A methionine on a helix of ribosomal RNA large subunit methyltransferase H from Myxococcia marks the site studied here, where phenylalanine and leucine side chains from two loops of a starting nanobody converge on it. All structures and outcomes are computed, so the rankings reflect predicted interface quality and not measured affinity.

Target sequence: MKILVRAVGKMRDRRMEDLCREYLERVKRHLPVEVQEVADDAALAASVGPGSEIIALDPSGEGWTTEVFTKYLEKHMLHGTRALVFLIGGAEGLGDATRAAAHRRVSLSPLTLPHRLARVLLCEQLYRCVSRLRGEPYDK

Starting nanobody, numbered sequentially rather than by an antibody scheme: QVQLQESGGGLVQAGGSLRLSCAASGNKDRLFLMGWYRQAPGKEREFVAAILVNGSTNYADSVKGRFTISRDNAKNTVYLQMNSLKPEDTAVYYCASGLGQYWGQGTQVTVSS

Co-folded model of the target and the binder:
Amino acid sequence: MKILVRAVGKMRDRRMEDLCREYLERVKRHLPVEVQEVADDAALAASVGPGSEIIALDPSGEGWTTEVFTKYLEKHMLHGTRALVFLIGGAEGLGDATRAAAHRRVSLSPLTLPHRLARVLLCEQLYRCVSRLRGEPYDK
Amino acid sequence: QVQLQESGGGLVQAGGSLRLSCAASGNKDRLFLMGWYRQAPGKEREFVAAILVNGSTNYADSVKGRFTISRDNAKNTVYLQMNSLKPEDTAVYYCASGLGQYWGQGTQVTVSS
């Protein structure tokens, strides 16, 4: 299984970009991770191939705790899912076609977050989930 | 860089047992998810069992209740205990890391009727 993070637009803040990179490099020690920055929602909805699970990050989606997220990763790794594809919209959020194409819609926080900060949160949570599965001290 | 070496294959009668081992060397960070796959002649490689670093497991339906995957993290070794073997279990068994990013050379298991 690999992780694909597909997001609309570039990180324009170098500190946020560095945070995402730092968390994802830690995840990459254990699991393949790829980041795709795309131009718009239409590119976000592009096909990802068979055997992939598509997760749209959507404020109206199912609220996930770190425990739920960790169990989700564990399940898909053990069942041989080819890719987990996380979709992050731009400033306007996700389009209806992208929401409909996703296998799940998930909210990582009850708070309203800027899309770039949502990307940082996803990267941090991916690392926290991996740390929990490893029994590492990062996840207290 | 991970290197995987399988052992424990051989010829066994139906109903018998074998224990496969997979010794891993190199980058331990790549041993997060480990698995066993098998390929019979003329067939595609198929999933057998997987184990995470925390000990959680999953099995193909065809082997549930007969096969047990385990790991010793101190020895960087993964095991497949195969009980109640059937002729249809005859295959080359491969150890894998990271969903097939790294593969062993395989070990032959032959189950005679």

That methionine, M77, forms a largely nonpolar target patch with H30, L31, V130, L133 and R134, all touched by binder F32 in CDR1. CDR2 lies along target E74, L78 and H79. Each variant is a mutated copy of the running best binder, initially the starting design, and is compared with it.

The first variant combines D29W and R30D in CDR1. Binder D29 rests against target R29 and H30 and hydrogen-bonds to H30 through its backbone, while binder R30 bonds to the backbone of target K28. The variant ranks far worse and has no reliable placement. Removing one acid for a bulky ring while reversing the neighbouring charge probably disrupts the loop's fit.

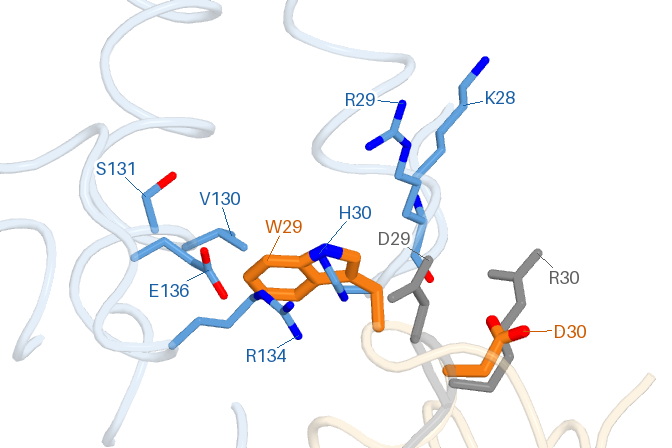
D29W and R30D are overlaid on the earlier pose near target K28, R29 and H30, with old side chains gray, new ones orange and target residues blue. Throughout, dashed lines are the polar contacts of just the one model drawn; a bond that most other predictions lack is treated as absent in the text.

F32L and L33F exchange the ring on the nonpolar patch with the adjacent leucine, which touches target M77. Predicted binding is greatly reduced, and no dependable pose emerges. Since composition is unchanged, the position of the ring appears to matter more than overall hydrophobicity.

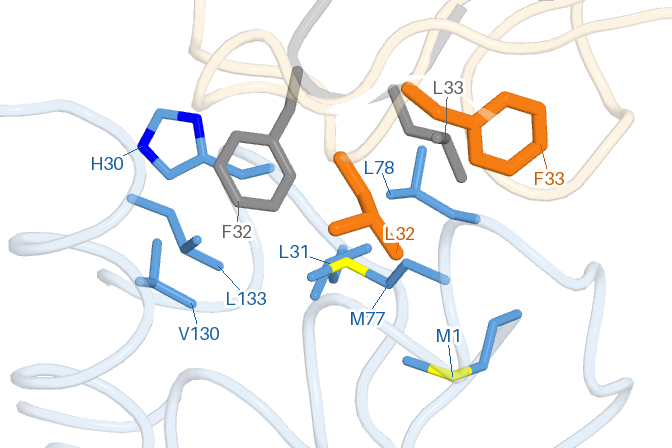
F32L and L33F are overlaid on the earlier pose among target H30, L31, M77 and V130.

D29S shortens the residue beside target R29 and H30, and I51V trims one that only grazes target L78. The variant scores far below the running best. S29 keeps the backbone hydrogen bond and the R29 contact but no longer rests on H30, and binder N54 loses target L133. Either reduced CDR1 packing or altered support for CDR2 could be responsible.

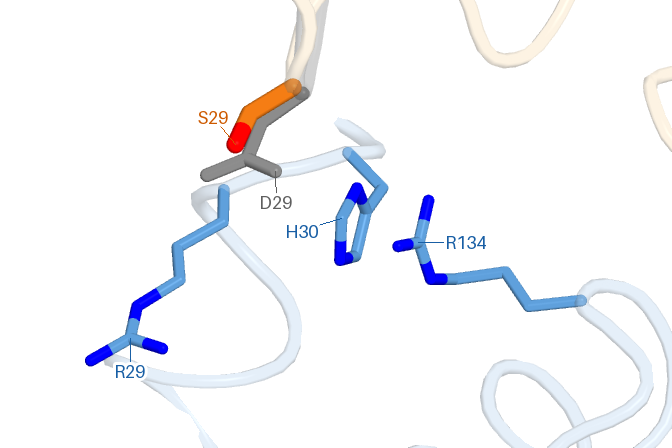
D29S is shown with target R29, H30 and R134.

R30K changes the residue bonded to the target K28 backbone, and G98N adds a side chain at a CDR3 position with no consistent contact. The modelled interaction gets stronger. K30 preserves the K28 bond, N98 lies against target M1 and bonds to its backbone, and binder L99 gains contact with target G80. The added CDR3 contacts are the likelier cause, although neither mutation is tested alone. Both are carried forward.

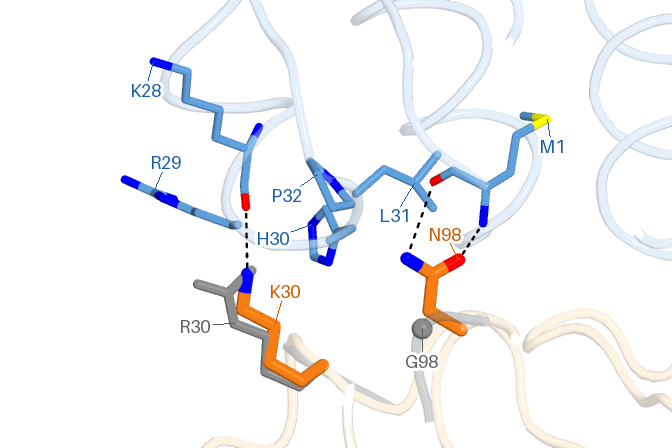
R30K and G98N are shown with target M1, K28 and H30.

D29N removes the charge next to target R29 and H30. It comes with N58T, at a residue that bonds to the target L78 backbone and touches L78 and H79. The modelled interface deteriorates sharply. The nanobody adopts another pose, with N29 brushing target K140 and T58 against P114, which suggests that one or both original residues help to locate it.

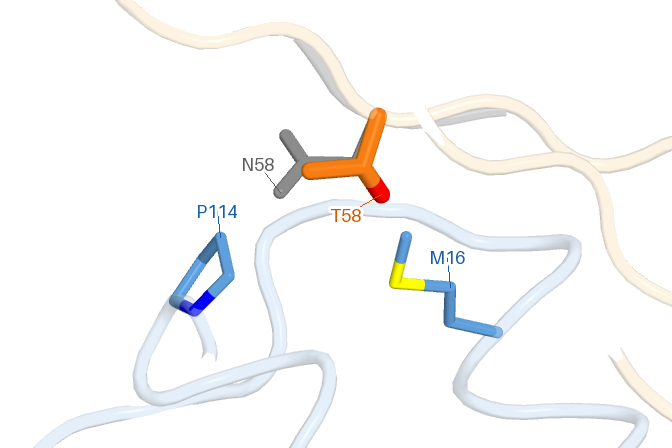
N58T is shown near target M16 and P114, with the old binder overlaid on the variant's pose.

D29Y and K30Y place aromatic rings at the two positions that engage target K28, R29 and H30. This variant ranks far worse. Y29 retains only packing against H30, and Y30 finds no steady partner. The loss of both hydrogen bonds at this end of the helix is a plausible cause.

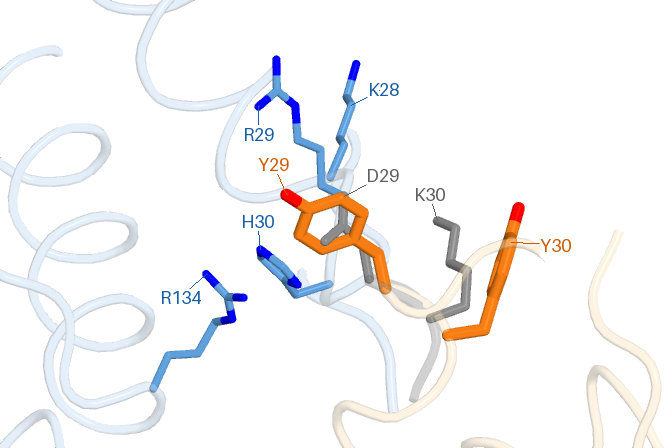
D29Y and K30Y are shown with target K28, R29, H30 and R134.

F32Y adds a hydroxyl to the ring on the nonpolar patch, while L33M makes the neighbouring contact with target M77 more flexible. The modelled interaction gets much weaker. In a changed pose, Y32 meets target E74, M77 and L78, and M33 meets H30. The original patch may accommodate a hydroxyl poorly, though the methionine could also contribute.

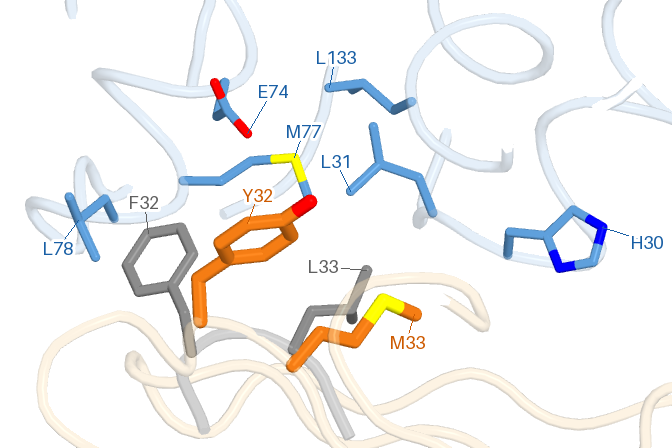
F32Y and L33M are shown near target H30, E74, M77 and L78, with the old binder overlaid on the variant's pose.

D29E lengthens the acid beside target R29 and H30, and K30S shortens the residue that reaches the target K28 backbone. Predicted binding is much reduced. E29 keeps the earlier contacts and adds a salt bridge to R29, but S30 only skims R29, and binder L99 loses a contact with target M1. The new ion pair apparently cannot offset these losses, including the K28 bond.

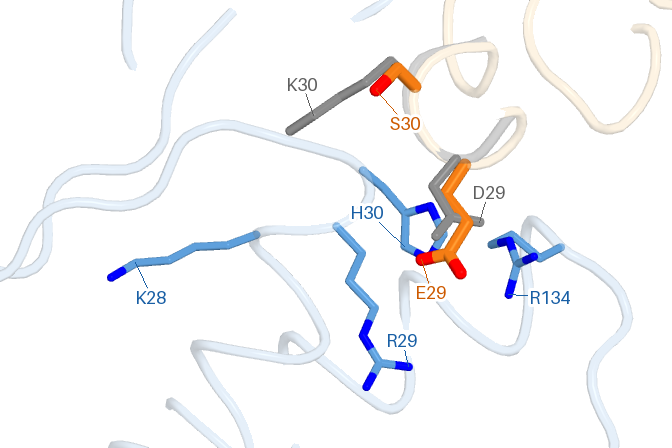
D29E and K30S are shown with target K28, R29 and H30.

D29N and F32Q put amides in place of the acid at target R29 and H30 and the ring on the nonpolar patch. The result scores below the running best. The binder relocates, with N29 bonding to target R128 and Y138, and Q32 bonding to Y23 beside E124. Glutamine is probably too polar to anchor the original pose.

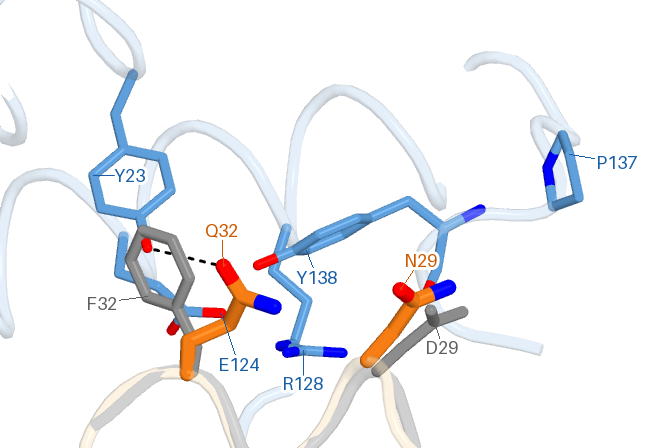
F32Q and D29N are shown near target Y23, E124, R128 and Y138, with the old binder overlaid on the variant's pose.

In CDR2, L52P replaces a leucine lying against target E74, M77 and L133, and S56G removes a hydroxyl bonded to E74. The variant ranks far worse, with no settled binding mode. Both mutations remove contacting atoms, and proline and glycine may also reshape the loop.

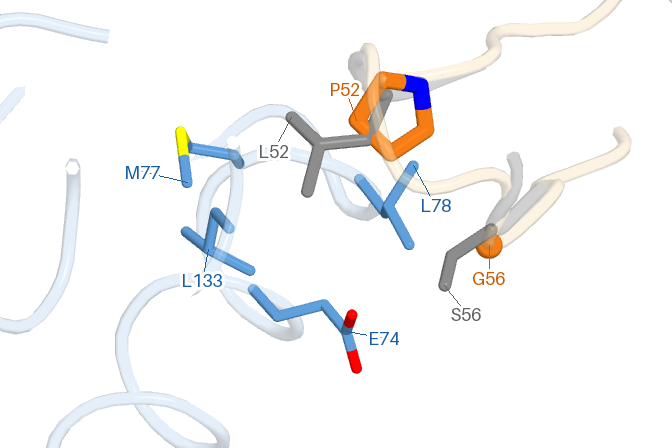
L52P and S56G are overlaid on the earlier pose beside target E74, M77, L78 and L133.

I51V and T57E alter two residues that make only glancing contact with target L78. Predicted binding falls steeply, and the binder cannot be placed with confidence. The direct contacts do not explain this. I51V is shared with an earlier poorly ranked variant, so a structural role for I51 is possible but unproven.

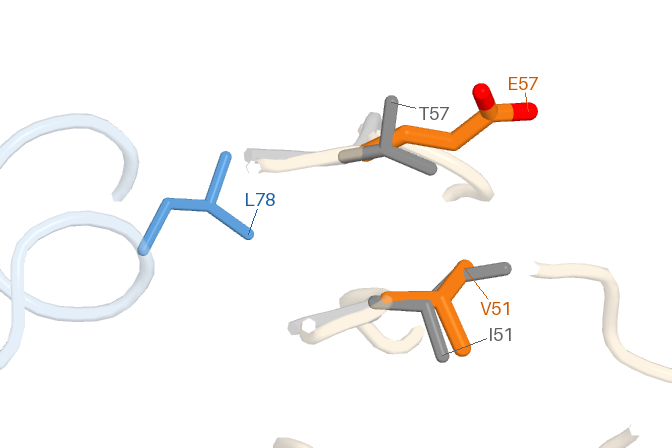
T57E and I51V are overlaid on the earlier pose near target L78.

T57K puts a positive charge at the same peripheral position near target L78, and L99Y enlarges the residue touching target M1 and G80. The modelled interaction gets weaker. K57 stays marginal, while Y99 touches M1 and M77. Binder L33 loses M77 and binder F32 loses target L31, suggesting that the tyrosine crowds CDR1.

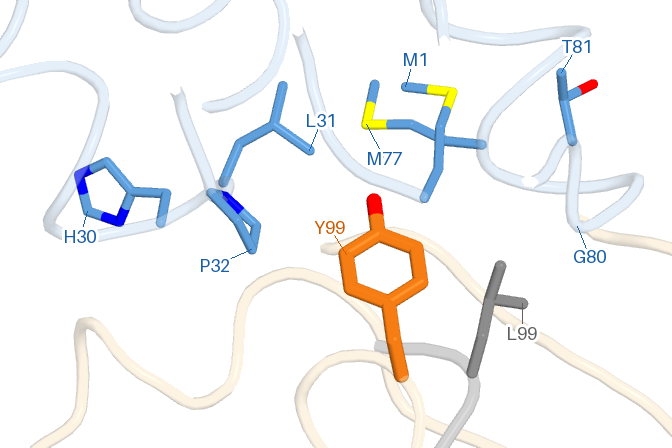
L99Y is shown with target M1, L31, M77 and G80.

N54L and S56D replace both residues that hydrogen-bond to target E74, of which N54 also touches target L133. The variant scores far below the running best and lacks a credible pose. A leucine side chain cannot donate a hydrogen bond, and aspartate would be expected to repel the glutamate.

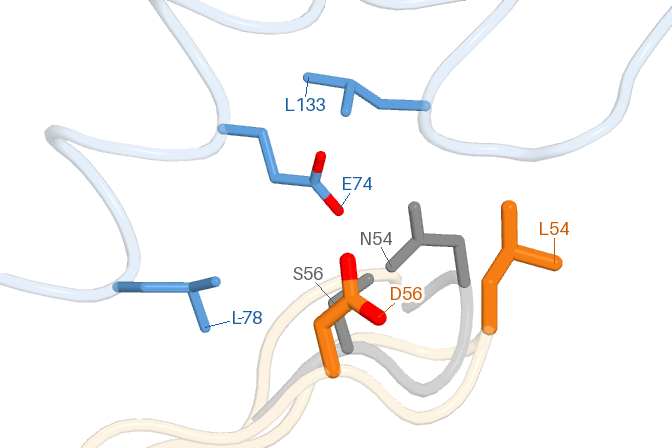
S56D and N54L are shown with target E74, L78 and L133.

L52W and N54F introduce large rings where leucine sits on target E74, M77 and L133 and asparagine bonds to E74. The modelled interface deteriorates severely, leaving the pose unresolved. Crowding against the helix and loss of a polar partner for E74 are both plausible causes.

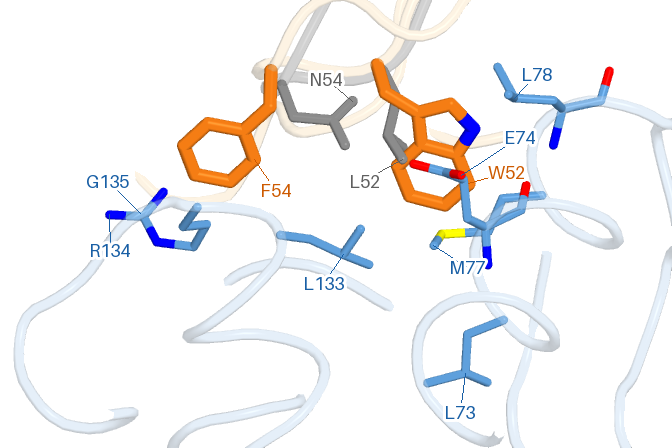
L52W and N54F are overlaid on the earlier pose near target E74, M77, L133 and R134.

N54D and N98D convert two amides to acids, one bonded to target E74 and the other to the target M1 backbone. The variant ranks far worse, and its placement is uncertain. Side-chain size hardly changes, which points to lost hydrogen-bond donors or added negative charge, particularly beside E74.

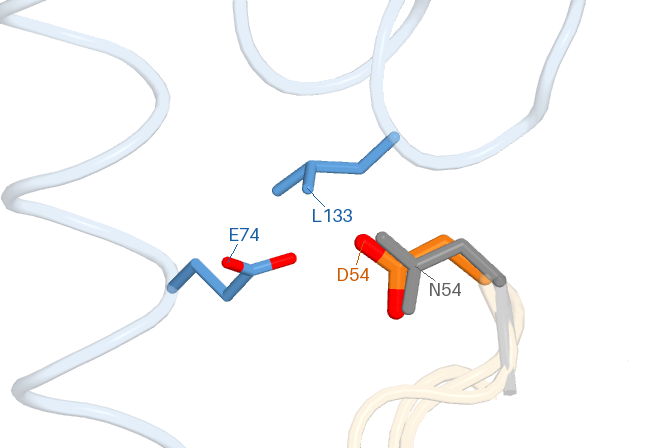
N54D is overlaid on the earlier pose beside target E74 and L133.

In CDR3, L99I moves the branch point of the residue touching target M1 and G80, and Q101E charges one that just reaches target P32. Predicted binding is improved. I99 keeps both contacts, and E101 now rests against P32. Closer packing, or attraction to nearby target R82, may contribute, but the two mutations are not separated. Both join the running best.

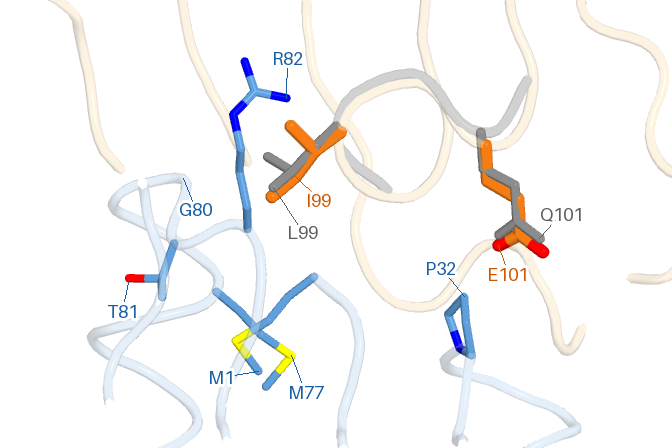
L99I and Q101E are shown with target M1, P32, G80 and R82.

K30R restores arginine where lysine bonds to the target K28 backbone and touches R29, and I99N makes the contact with target M1 and G80 polar. The variant ranks worse. Binder R30 keeps the K28 bond but leans on target H30. N99 retains G80 and bonds to the backbones of target M77 and T81, yet leaves M1. Binder N98 shifts its side-chain bond to the H30 backbone and holds M1 through its own backbone. The extra hydrogen bonds may not repay the lost nonpolar packing.

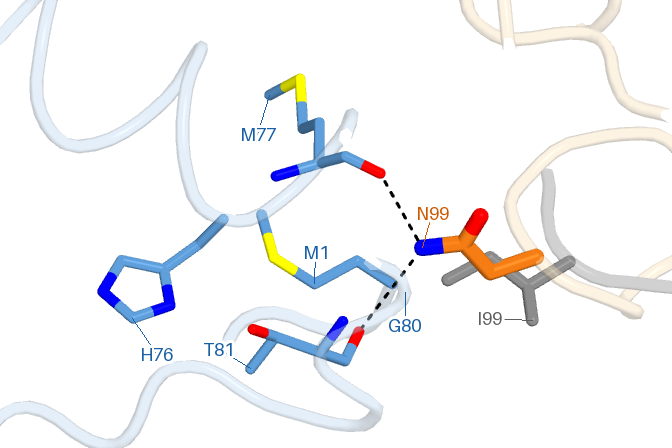
I99N is shown with target M1, M77, G80 and T81.

L33V and L52I introduce beta-branched residues for two leucines on target M77, with L52 also touching E74 and L78 in the running best. The modelled interaction gets much weaker. Both positions keep their partners, so their contacts alone do not explain the drop. Binder N98 switches its bond from the target M1 backbone to that of H30, and binder I99 gains M77, hinting at a subtle shift in fit.

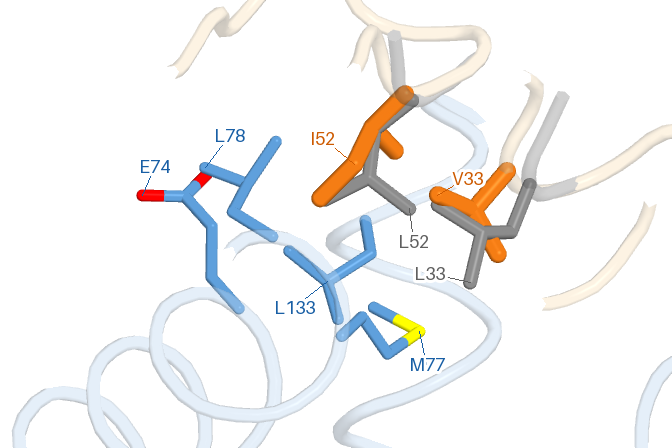
L52I and L33V are shown with target E74, M77, L78 and L133.

The best design overall carries R30K, G98N, L99I and Q101E. It ranks far better than the start, and its interface is predicted with confidence.

Final sequence: QVQLQESGGGLVQAGGSLRLSCAASGNKDKLFLMGWYRQAPGKEREFVAAILVNGSTNYADSVKGRFTISRDNAKNTVYLQMNSLKPEDTAVYYCASNIGEYWGQGTQVTVSS

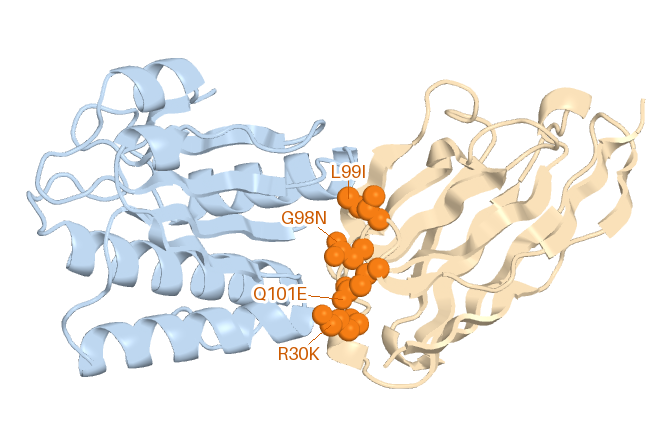
The whole final complex is shown with the target pale blue, the binder pale orange and the side chains that differ from the start as orange spheres.

The predictions favor a nonpolar centre in which binder F32 covers target H30, L31, M77, V130, L133 and R134, with leucines at binder positions 33 and 52 against M77. Around it, they favor binder D29 beside target R29 and H30, and a long hydrogen-bond donor such as K30 reaching the target K28 backbone. In CDR2, they favor the neutral donors N54 and S56 facing target E74, and N58 at the target L78 backbone. The preferred CDR3 extends the interface, with N98 bonded to target M1, aliphatic I99 on M1 and G80, and E101 on P32.

Because the mutations come in pairs, these preferences are inferred from combinations. The predictions disfavor acids or large hydrophobes facing target E74, aromatic rings at binder positions 29, 30 and 99, smaller or more polar replacements for F32, and proline with glycine at 52 and 56. Even conservative changes at 33, 51 and 52 appear only in poorly ranked variants, and an added salt bridge or hydrogen bond does not improve predicted binding here when existing contacts are given up alongside it.